An antibody Fv against the 10 kDa chaperonin

The binder covers a patch of strands and loops on the 10 kDa chaperonin from Actinomycetota, where small hydrophobic side chains and exposed backbone lie beside charged residues near the C-terminus. Every structure and binding effect here is a model prediction, and experiments might disagree.

Target: MIEESRSIDVTLEPLDEFVVVQPVSDETETRAGLILPASATETAPCRTGIVTAVGSDATGVEAGDKVLYPRDAGYDVRLGGIEVKVLKREDLIARIHD

Starting Fv: VH: EVQLQQSGPELVKPGASVKMSCKASGYTPDIYYIHWVKQKPGQGLEWIGYIIIEIGLTKYNEKFKGKATLTSDKSSSTAYMELSSLTSEDSAVYYCARKDGDYYWGQGTLVTVSA VL: DIVMTQSPATLSVTPGDRVSLSCRASQSISFPLHWYRQKSHESPRLLIKYTSKLASGIPSRFSGSGSGSDFTLSINSVEPEDVGVYYCQNGNRTPYTFGSGTKLEIK

Modelled complex:
Amino acid sequence: MIEESRSIDVTLEPLDEFVVVQPVSDETETRAGLILPASATETAPCRTGIVTAVGSDATGVEAGDKVLYPRDAGYDVRLGGIEVKVLKREDLIARIHD
Amino acid sequence: EVQLQQSGPELVKPGASVKMSCKASGYTPDIYYIHWVKQKPGQGLEWIGYIIIEIGLTKYNEKFKGKATLTSDKSSSTAYMELSSLTSEDSAVYYCARKDGDYYWGQGTLVTVSA
Amino acid sequence: DIVMTQSPATLSVTPGDRVSLSCRASQSISFPLHWYRQKSHESPRLLIKYTSKLASGIPSRFSGSGSGSDFTLSINSVEPEDVGVYYCQNGNRTPYTFGSGTKLEIK
């Protein structure tokens, strides 16, 4: 019997002003190693994520940037078991320097 | 607190490849960057690139594209750098560095390329 | 690429002197500008992050200032342990280039 691989190597190339963002796990672990439940962070109005791709018209950010974006903006997309967010560049609020 | 332990020195011949490691210990958040920096003897610092451990995303200084390859093993919190097609110009100390409030630097890996 | 130009290349001082080290970016950067000191045979150590914030454990005699393309590291009263090479680094955009360094020596 041949088991089908469930991992698919798919790369999104966003068009125009769109960007692909991989959400950073909600802050479930503090600096001291305390693990917070996911429910404590799910209502935050904004999320943090890593830009993984940018469209040709998405200026002012690049792949690898850590960004802040509204939780409800854009579209949730699941790729090979990894959830990403596809957003317009204009929905990104800030670049995070930590 | 956070510490970065790099692999030991390497003595290699021209044309070979070398792979070095940088292991983070202590508190490690889900998403963090490991930067790599080159320093030739008696010279300044050159930024090579970074890798984001959790997702494997890499960014390279164009000068090092094709020379350096950055990889990671999330389960062991270890970043790797492979240098290919070694020449005497690659003889240097290679540092890894991670930011956690402050930048923390590894102790460096000496690579010596000798015929 | 953003070129970081440091001056002077070498600075020879007497303990207790007040010194300033210059770092100029070839393009305006916001505030992600970092300063490091590297003592002989050691890894670099972060002194100042984000233009003006002291790193943990760094004495208050160190301070940073500047904006845009011109940045300064100041040491209010140099101590013998401050001998080393000082580097600035562009933290704004990749490649995160370093300056060529300023060597601080004691006369």

Numbering runs sequentially along each chain, rather than by an antibody scheme. Binder residues carry VH or VL, and unmarked residues belong to the target. Each round is built on and compared with the current lead, initially the starting Fv.

Round 1. If VH Ile31Phe/VL Asn92Asp is engineered into this binder, the target is predicted to find it a tighter partner. VH Phe31 rests against Val24 and Ile50, as the isoleucine did. VL Asn92 only grazed Arg95, whereas the aspartate forms a salt bridge and a backbone hydrogen bond with it. The charge pair is a plausible explanation, though this round cannot separate the mutations. Both enter the current lead.

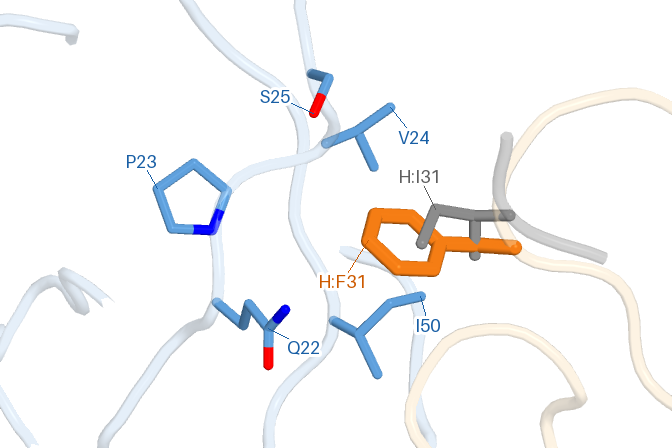
VH Ile31Phe near Val24 and Ile50, with the old side chain gray, the new one orange and target residues blue. In every panel, a dashed line is a polar contact in that particular model; the description keeps to bonds found in a majority of the models.

Round 2. The VH Phe31Tyr/VL Asp92Asn/VL Thr94Ile change seems to hurt predicted binding badly. No reliable pose emerges, so only the old contacts can guide us. The mutations add a hydroxyl beside hydrophobic Val24 and Ile50, remove the charge facing Arg95, and take away a hydroxyl at the hydrogen-bonded contact with Glu62. Any could contribute, and none is kept.

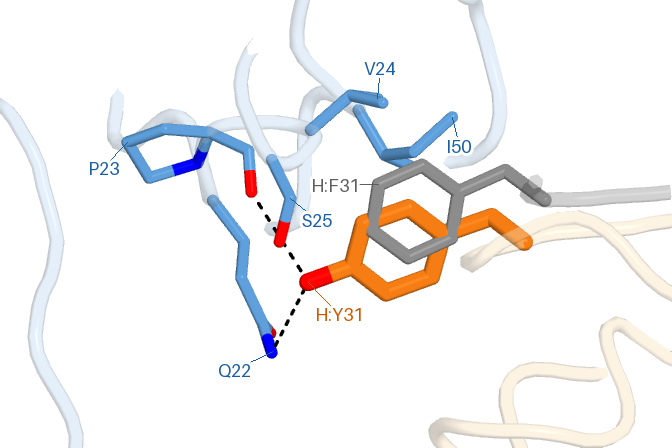
VH Phe31Tyr beside Val24, Ser25 and Ile50.

Round 3. Note on VH Lys59Val: predicted binding goes up. This CDR-H2 lysine made a salt bridge with Glu62 and a hydrogen bond to the Ala63 backbone, while valine merely brushes Ala63. The pose shifts, and VH Leu57 leaves Thr52. These contacts do not explain the gain, but they caution against assuming every salt bridge is needed. The valine joins the current lead.

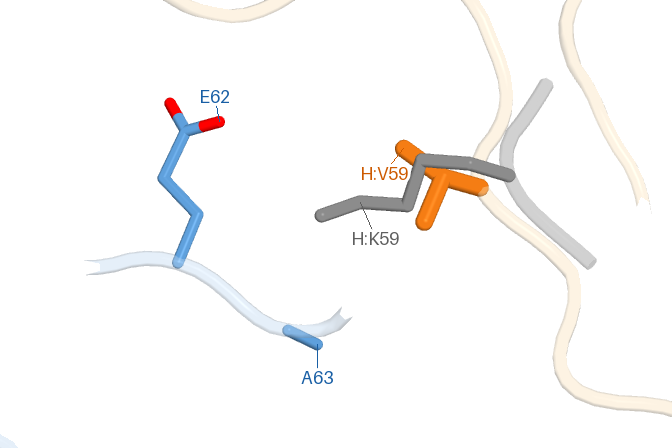
VH Lys59Val next to Glu62 and Ala63.

Round 4. In our computations, VH Asp30Glu is predicted to leave binding about the same. The CDR-H1 aspartate hardly reached Val24; the longer glutamate lies against Ser25 and hydrogen bonds to its side chain and backbone. Meanwhile, VL Tyr50 loses its packing and hydrogen bond with Asp98, which may offset the new contacts. The current lead stands.

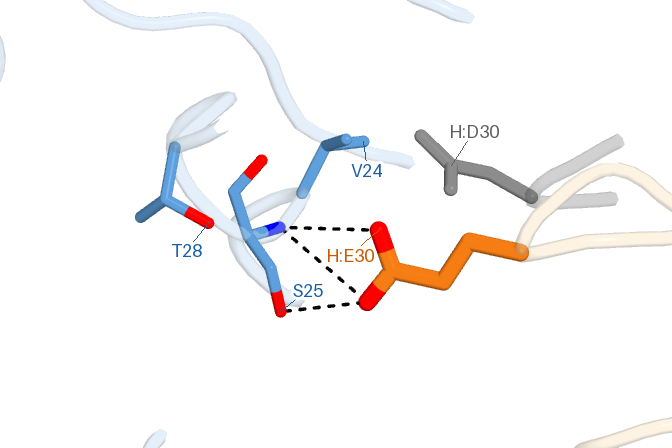
VH Asp30Glu near Val24, Ser25 and Thr28.

Round 5. If VH Asp30Ser/VH Tyr50Phe/VH Ile55Val is introduced, the target is expected to find the binder an essentially unchanged partner. VH Ser30 makes no lasting contact. VH Phe50 gives up the tyrosine's hydrogen bond to the Ala63 backbone but packs against Gly64, and VH Val55 settles on Gln22, which the isoleucine only skimmed. VH Leu57 and VH Val59 gain packing, while VL Tyr50 loses its hydrogen bond to Asp98. Gains and losses may balance, and the set is not adopted.

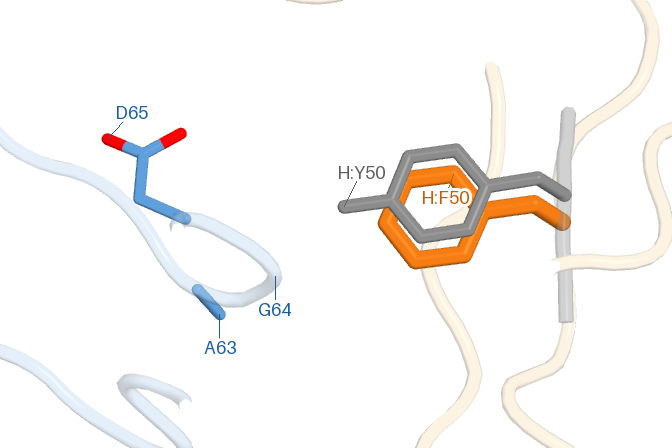
VH Tyr50Phe alongside Ala63, Gly64 and Asp65.

Round 6. The VL Pro32Leu change seems to help predicted binding. Both residues sit against His97 from CDR-L1, but the longer, more flexible leucine may fit the imidazole ring better. Elsewhere, VH Lys99 gains a salt bridge with Asp98 as VL Tyr50 stops packing on it, so part of the benefit could be indirect. The leucine is carried forward.

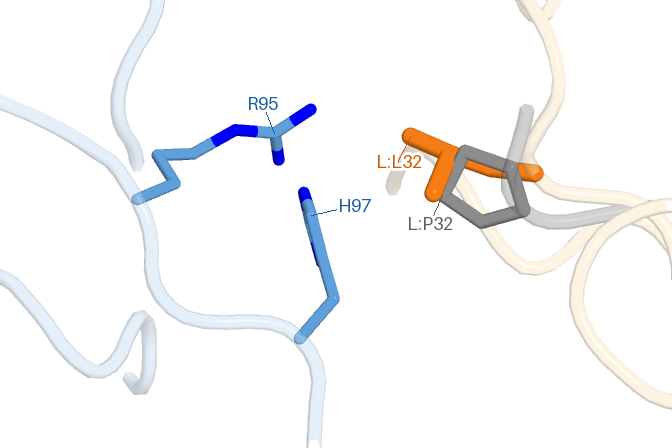
VL Pro32Leu near Arg95 and His97.

Round 7. Note on VH Ile55Phe/VH Leu57Tyr/VL Leu32Tyr: predicted binding goes sharply down. The original aliphatic side chains lay against Gln22 and Ile50, Thr52, and His97, respectively. Three aromatic rings may be too bulky for these spots, but without a dependable pose no single one can be blamed. The current lead is retained.

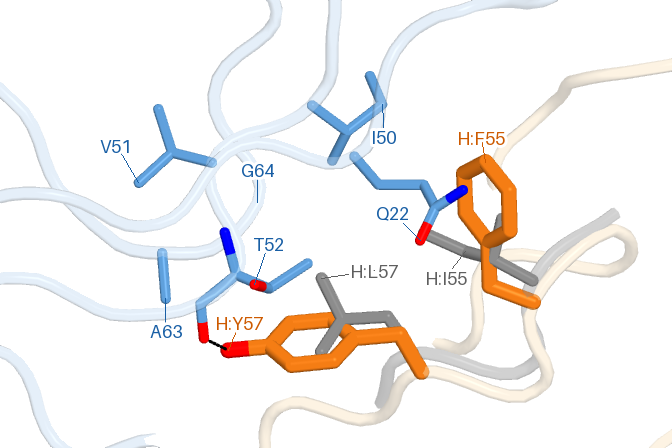
VH Ile55Phe/VH Leu57Tyr around Gln22, Ile50, Thr52 and Ala63.

Round 8. In the calculations, VH Phe31Met/VH Ile52Asn is predicted to weaken binding greatly. VH Phe31 covered Val24 and Ile50, and VH Ile52 lightly touched Ile50 and Gly64. The variant has no well-defined placement. A flexible methionine and a polar amide may suit this hydrophobic patch poorly, although their effects cannot be separated. Both are dropped.

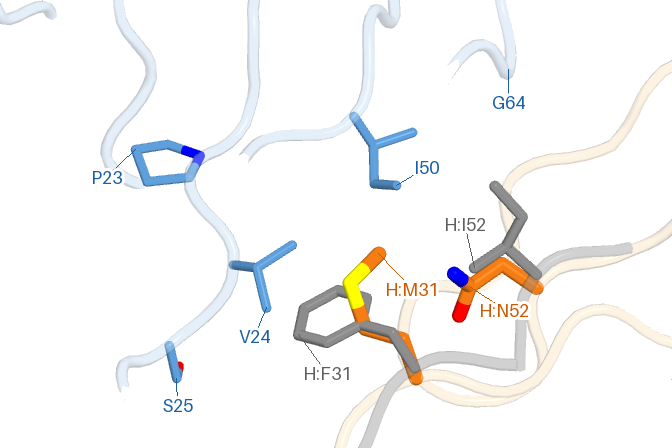
VH Phe31Met/VH Ile52Asn laid onto the earlier design's pose, near Val24, Ile50 and Gly64.

Round 9. If VH Phe31Val/VL Phe31Thr/VL Arg93Tyr is built in, the target is predicted to find the binder a tighter partner. VH Val31 preserves the packing on Val24 and Ile50, so that contact needs no ring. VL Thr31 gives up a faint touch on His97. In CDR-L3, VL Arg93 scarcely met Glu62, whereas the tyrosine lies across Gly60, Glu62 and Arg95 and hydrogen bonds to Arg95 and the Gly60 backbone. A flat ring with a polar tip suits such a surface and may account for the gain, though it is not tested alone. All three enter the current lead.

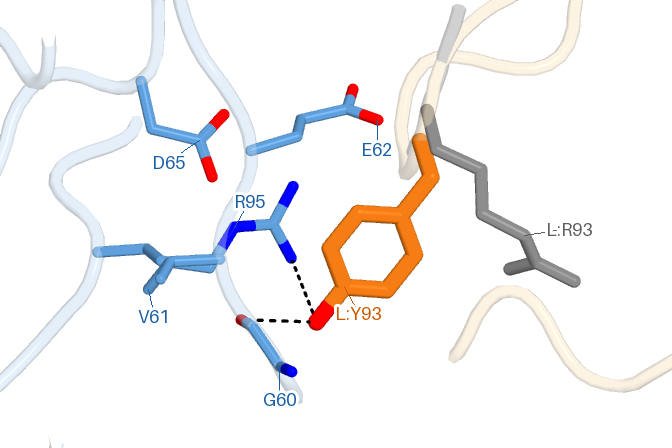
VL Arg93Tyr among Gly60, Glu62 and Arg95.

Round 10. The VL Asp92Gln/VL Tyr93Ser change seems to hurt predicted binding. Neutral glutamine keeps the backbone hydrogen bond to Arg95 but cannot form the salt bridge. Serine, lacking the tyrosine's reach, loses Gly60 and Arg95 and only grazes Glu62. Either loss could explain the decline, and the pair is discarded.

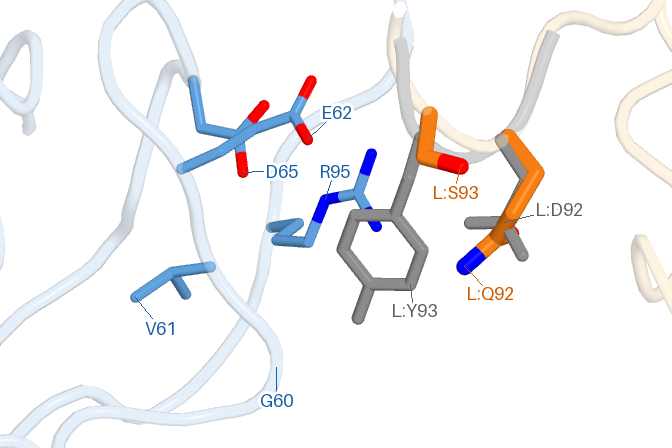
VL Asp92Gln/VL Tyr93Ser facing Gly60, Glu62 and Arg95.

Round 11. Note on VH Tyr33Ser: predicted binding falls steeply. This CDR-H1 tyrosine hydrogen bonded to the Gly64 backbone, and the variant yields no trustworthy pose. Serine also has a hydroxyl, but probably cannot deliver it that far or fill the ring's space. The tyrosine stays.

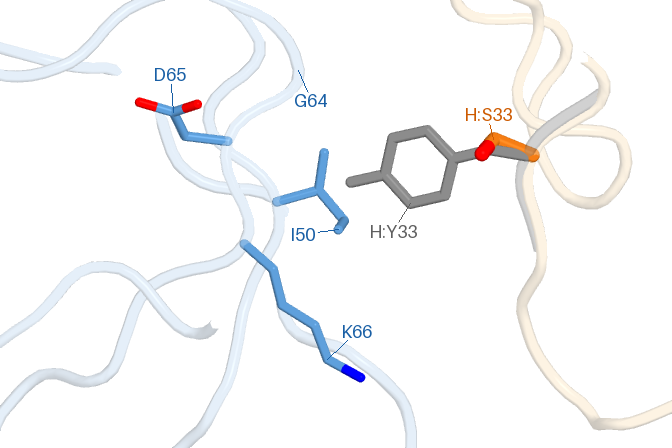
VH Tyr33Ser laid onto the earlier design's pose, near Ile50, Gly64 and Lys66.

Round 12. In the modelling, VL Asp92Gly is predicted to weaken binding severely. The backbone hydrogen bond to Arg95 survives, but the salt bridge is gone. The pose shifts, VH Val31 leaves Val24, and VH Lys99 loses both its links to Asp98. This lone mutation suggests that the aspartate helps hold the whole interface in register, although glycine may also loosen the loop. The aspartate is kept.

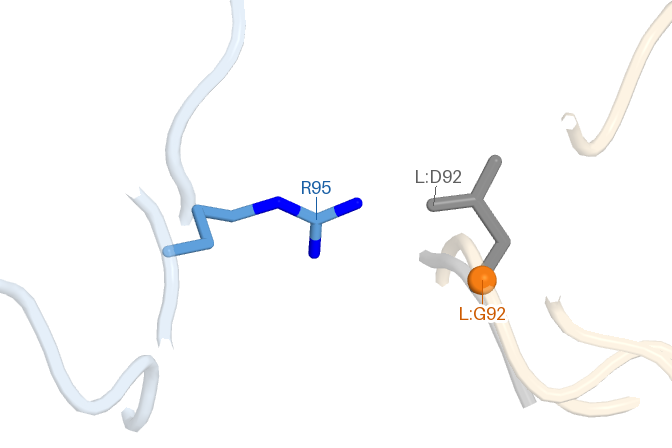
VL Asp92Gly opposite Arg95.

Round 13. If VH Lys99Gln is engineered in, the target is expected to find the binder a looser partner. The CDR-H3 lysine formed a salt bridge with Asp98 and a hydrogen bond to its backbone; the shorter, neutral glutamine holds no steady contact. Positive charge probably suits this acidic C-terminal residue, and the lysine remains.

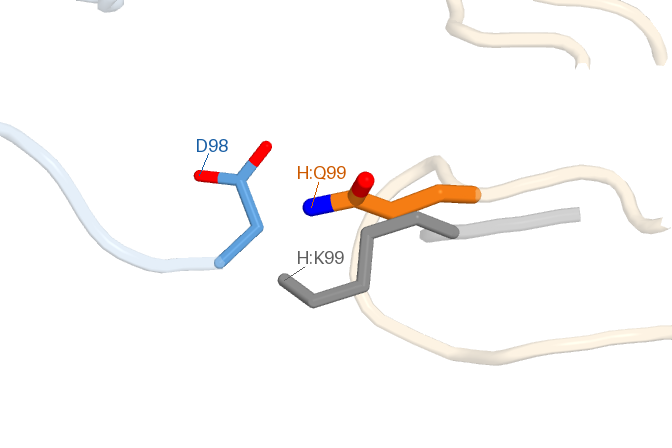
VH Lys99Gln opposite Asp98.

Round 14. The VH Gly101Ser/VL Asp92Gly/VL Tyr93Lys change seems to hurt predicted binding heavily. VH Ser101 loses the glycine's slight contact with Asp98, VL Gly92 lets go of Arg95 entirely, and VL Lys93 trades the tyrosine's network for a brush with Glu62. The contacts of VH Val31 with Val24 and VH Lys99 with Asp98 vanish again, and VH Asp30 comes close to the like-charged Glu27. VL Asp92Gly alone caused a large predicted loss, so the others' share is unclear. None is adopted.

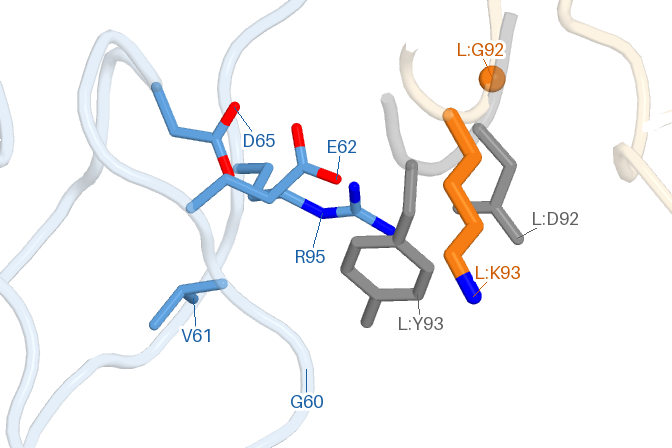
VL Asp92Gly/VL Tyr93Lys near Gly60, Glu62 and Arg95.

Round 15. Note on VH Tyr50Asn: predicted binding drops a long way. The CDR-H2 tyrosine packed against Gly64 and hydrogen bonded to the Ala63 backbone; with asparagine, no convincing pose is found. Since phenylalanine was tolerated in round 5, albeit with other mutations, the ring probably matters more than the hydroxyl. The current lead is unchanged.

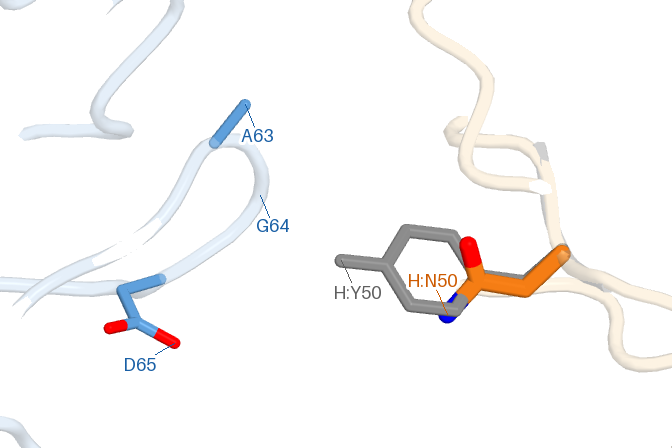
VH Tyr50Asn laid onto the earlier design's pose, beside Ala63, Gly64 and Asp65.

The best design overall comes from round 9 and differs from the start by VH Ile31Val/VH Lys59Val/VL Phe31Thr/VL Pro32Leu/VL Asn92Asp/VL Arg93Tyr. It is predicted to bind far better, with a confidently modelled interface.

Final Fv: VH: EVQLQQSGPELVKPGASVKMSCKASGYTPDVYYIHWVKQKPGQGLEWIGYIIIEIGLTVYNEKFKGKATLTSDKSSSTAYMELSSLTSEDSAVYYCARKDGDYYWGQGTLVTVSA VL: DIVMTQSPATLSVTPGDRVSLSCRASQSISTLLHWYRQKSHESPRLLIKYTSKLASGIPSRFSGSGSGSDFTLSINSVEPEDVGVYYCQNGDYTPYTFGSGTKLEIK

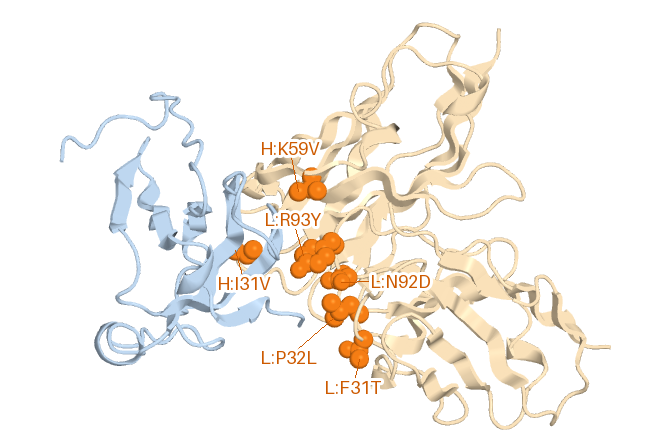
The whole final complex, with the target pale blue, the binder pale orange and side chains that differ from the start as orange spheres.

For this target, the predictions favor complementary charges near the C-terminus: VL Asp92 against Arg95 and VH Lys99 against Asp98. They favor aromatic rings along the stretch from Gly60 to Gly64, with VH Tyr33 and VH Tyr50 reaching the backbone and VL Tyr93 spanning across to Arg95. Moderate hydrophobic side chains suit the rest: VH Val31 on Val24 and Ile50, VH Ile55 on Gln22 and Ile50, and VL Leu32 on His97. VL Thr94 and VL Tyr50 add hydrogen bonds to Glu62 and Asp98, though neither is tested alone. Valine is favored over lysine at VH 59, while extra bonds from VH 30 bring no predicted benefit. The predictions argue against removing either of the two key charges, shrinking the aromatic anchors to small polar residues, or swapping several aliphatic contacts for bulky rings at once.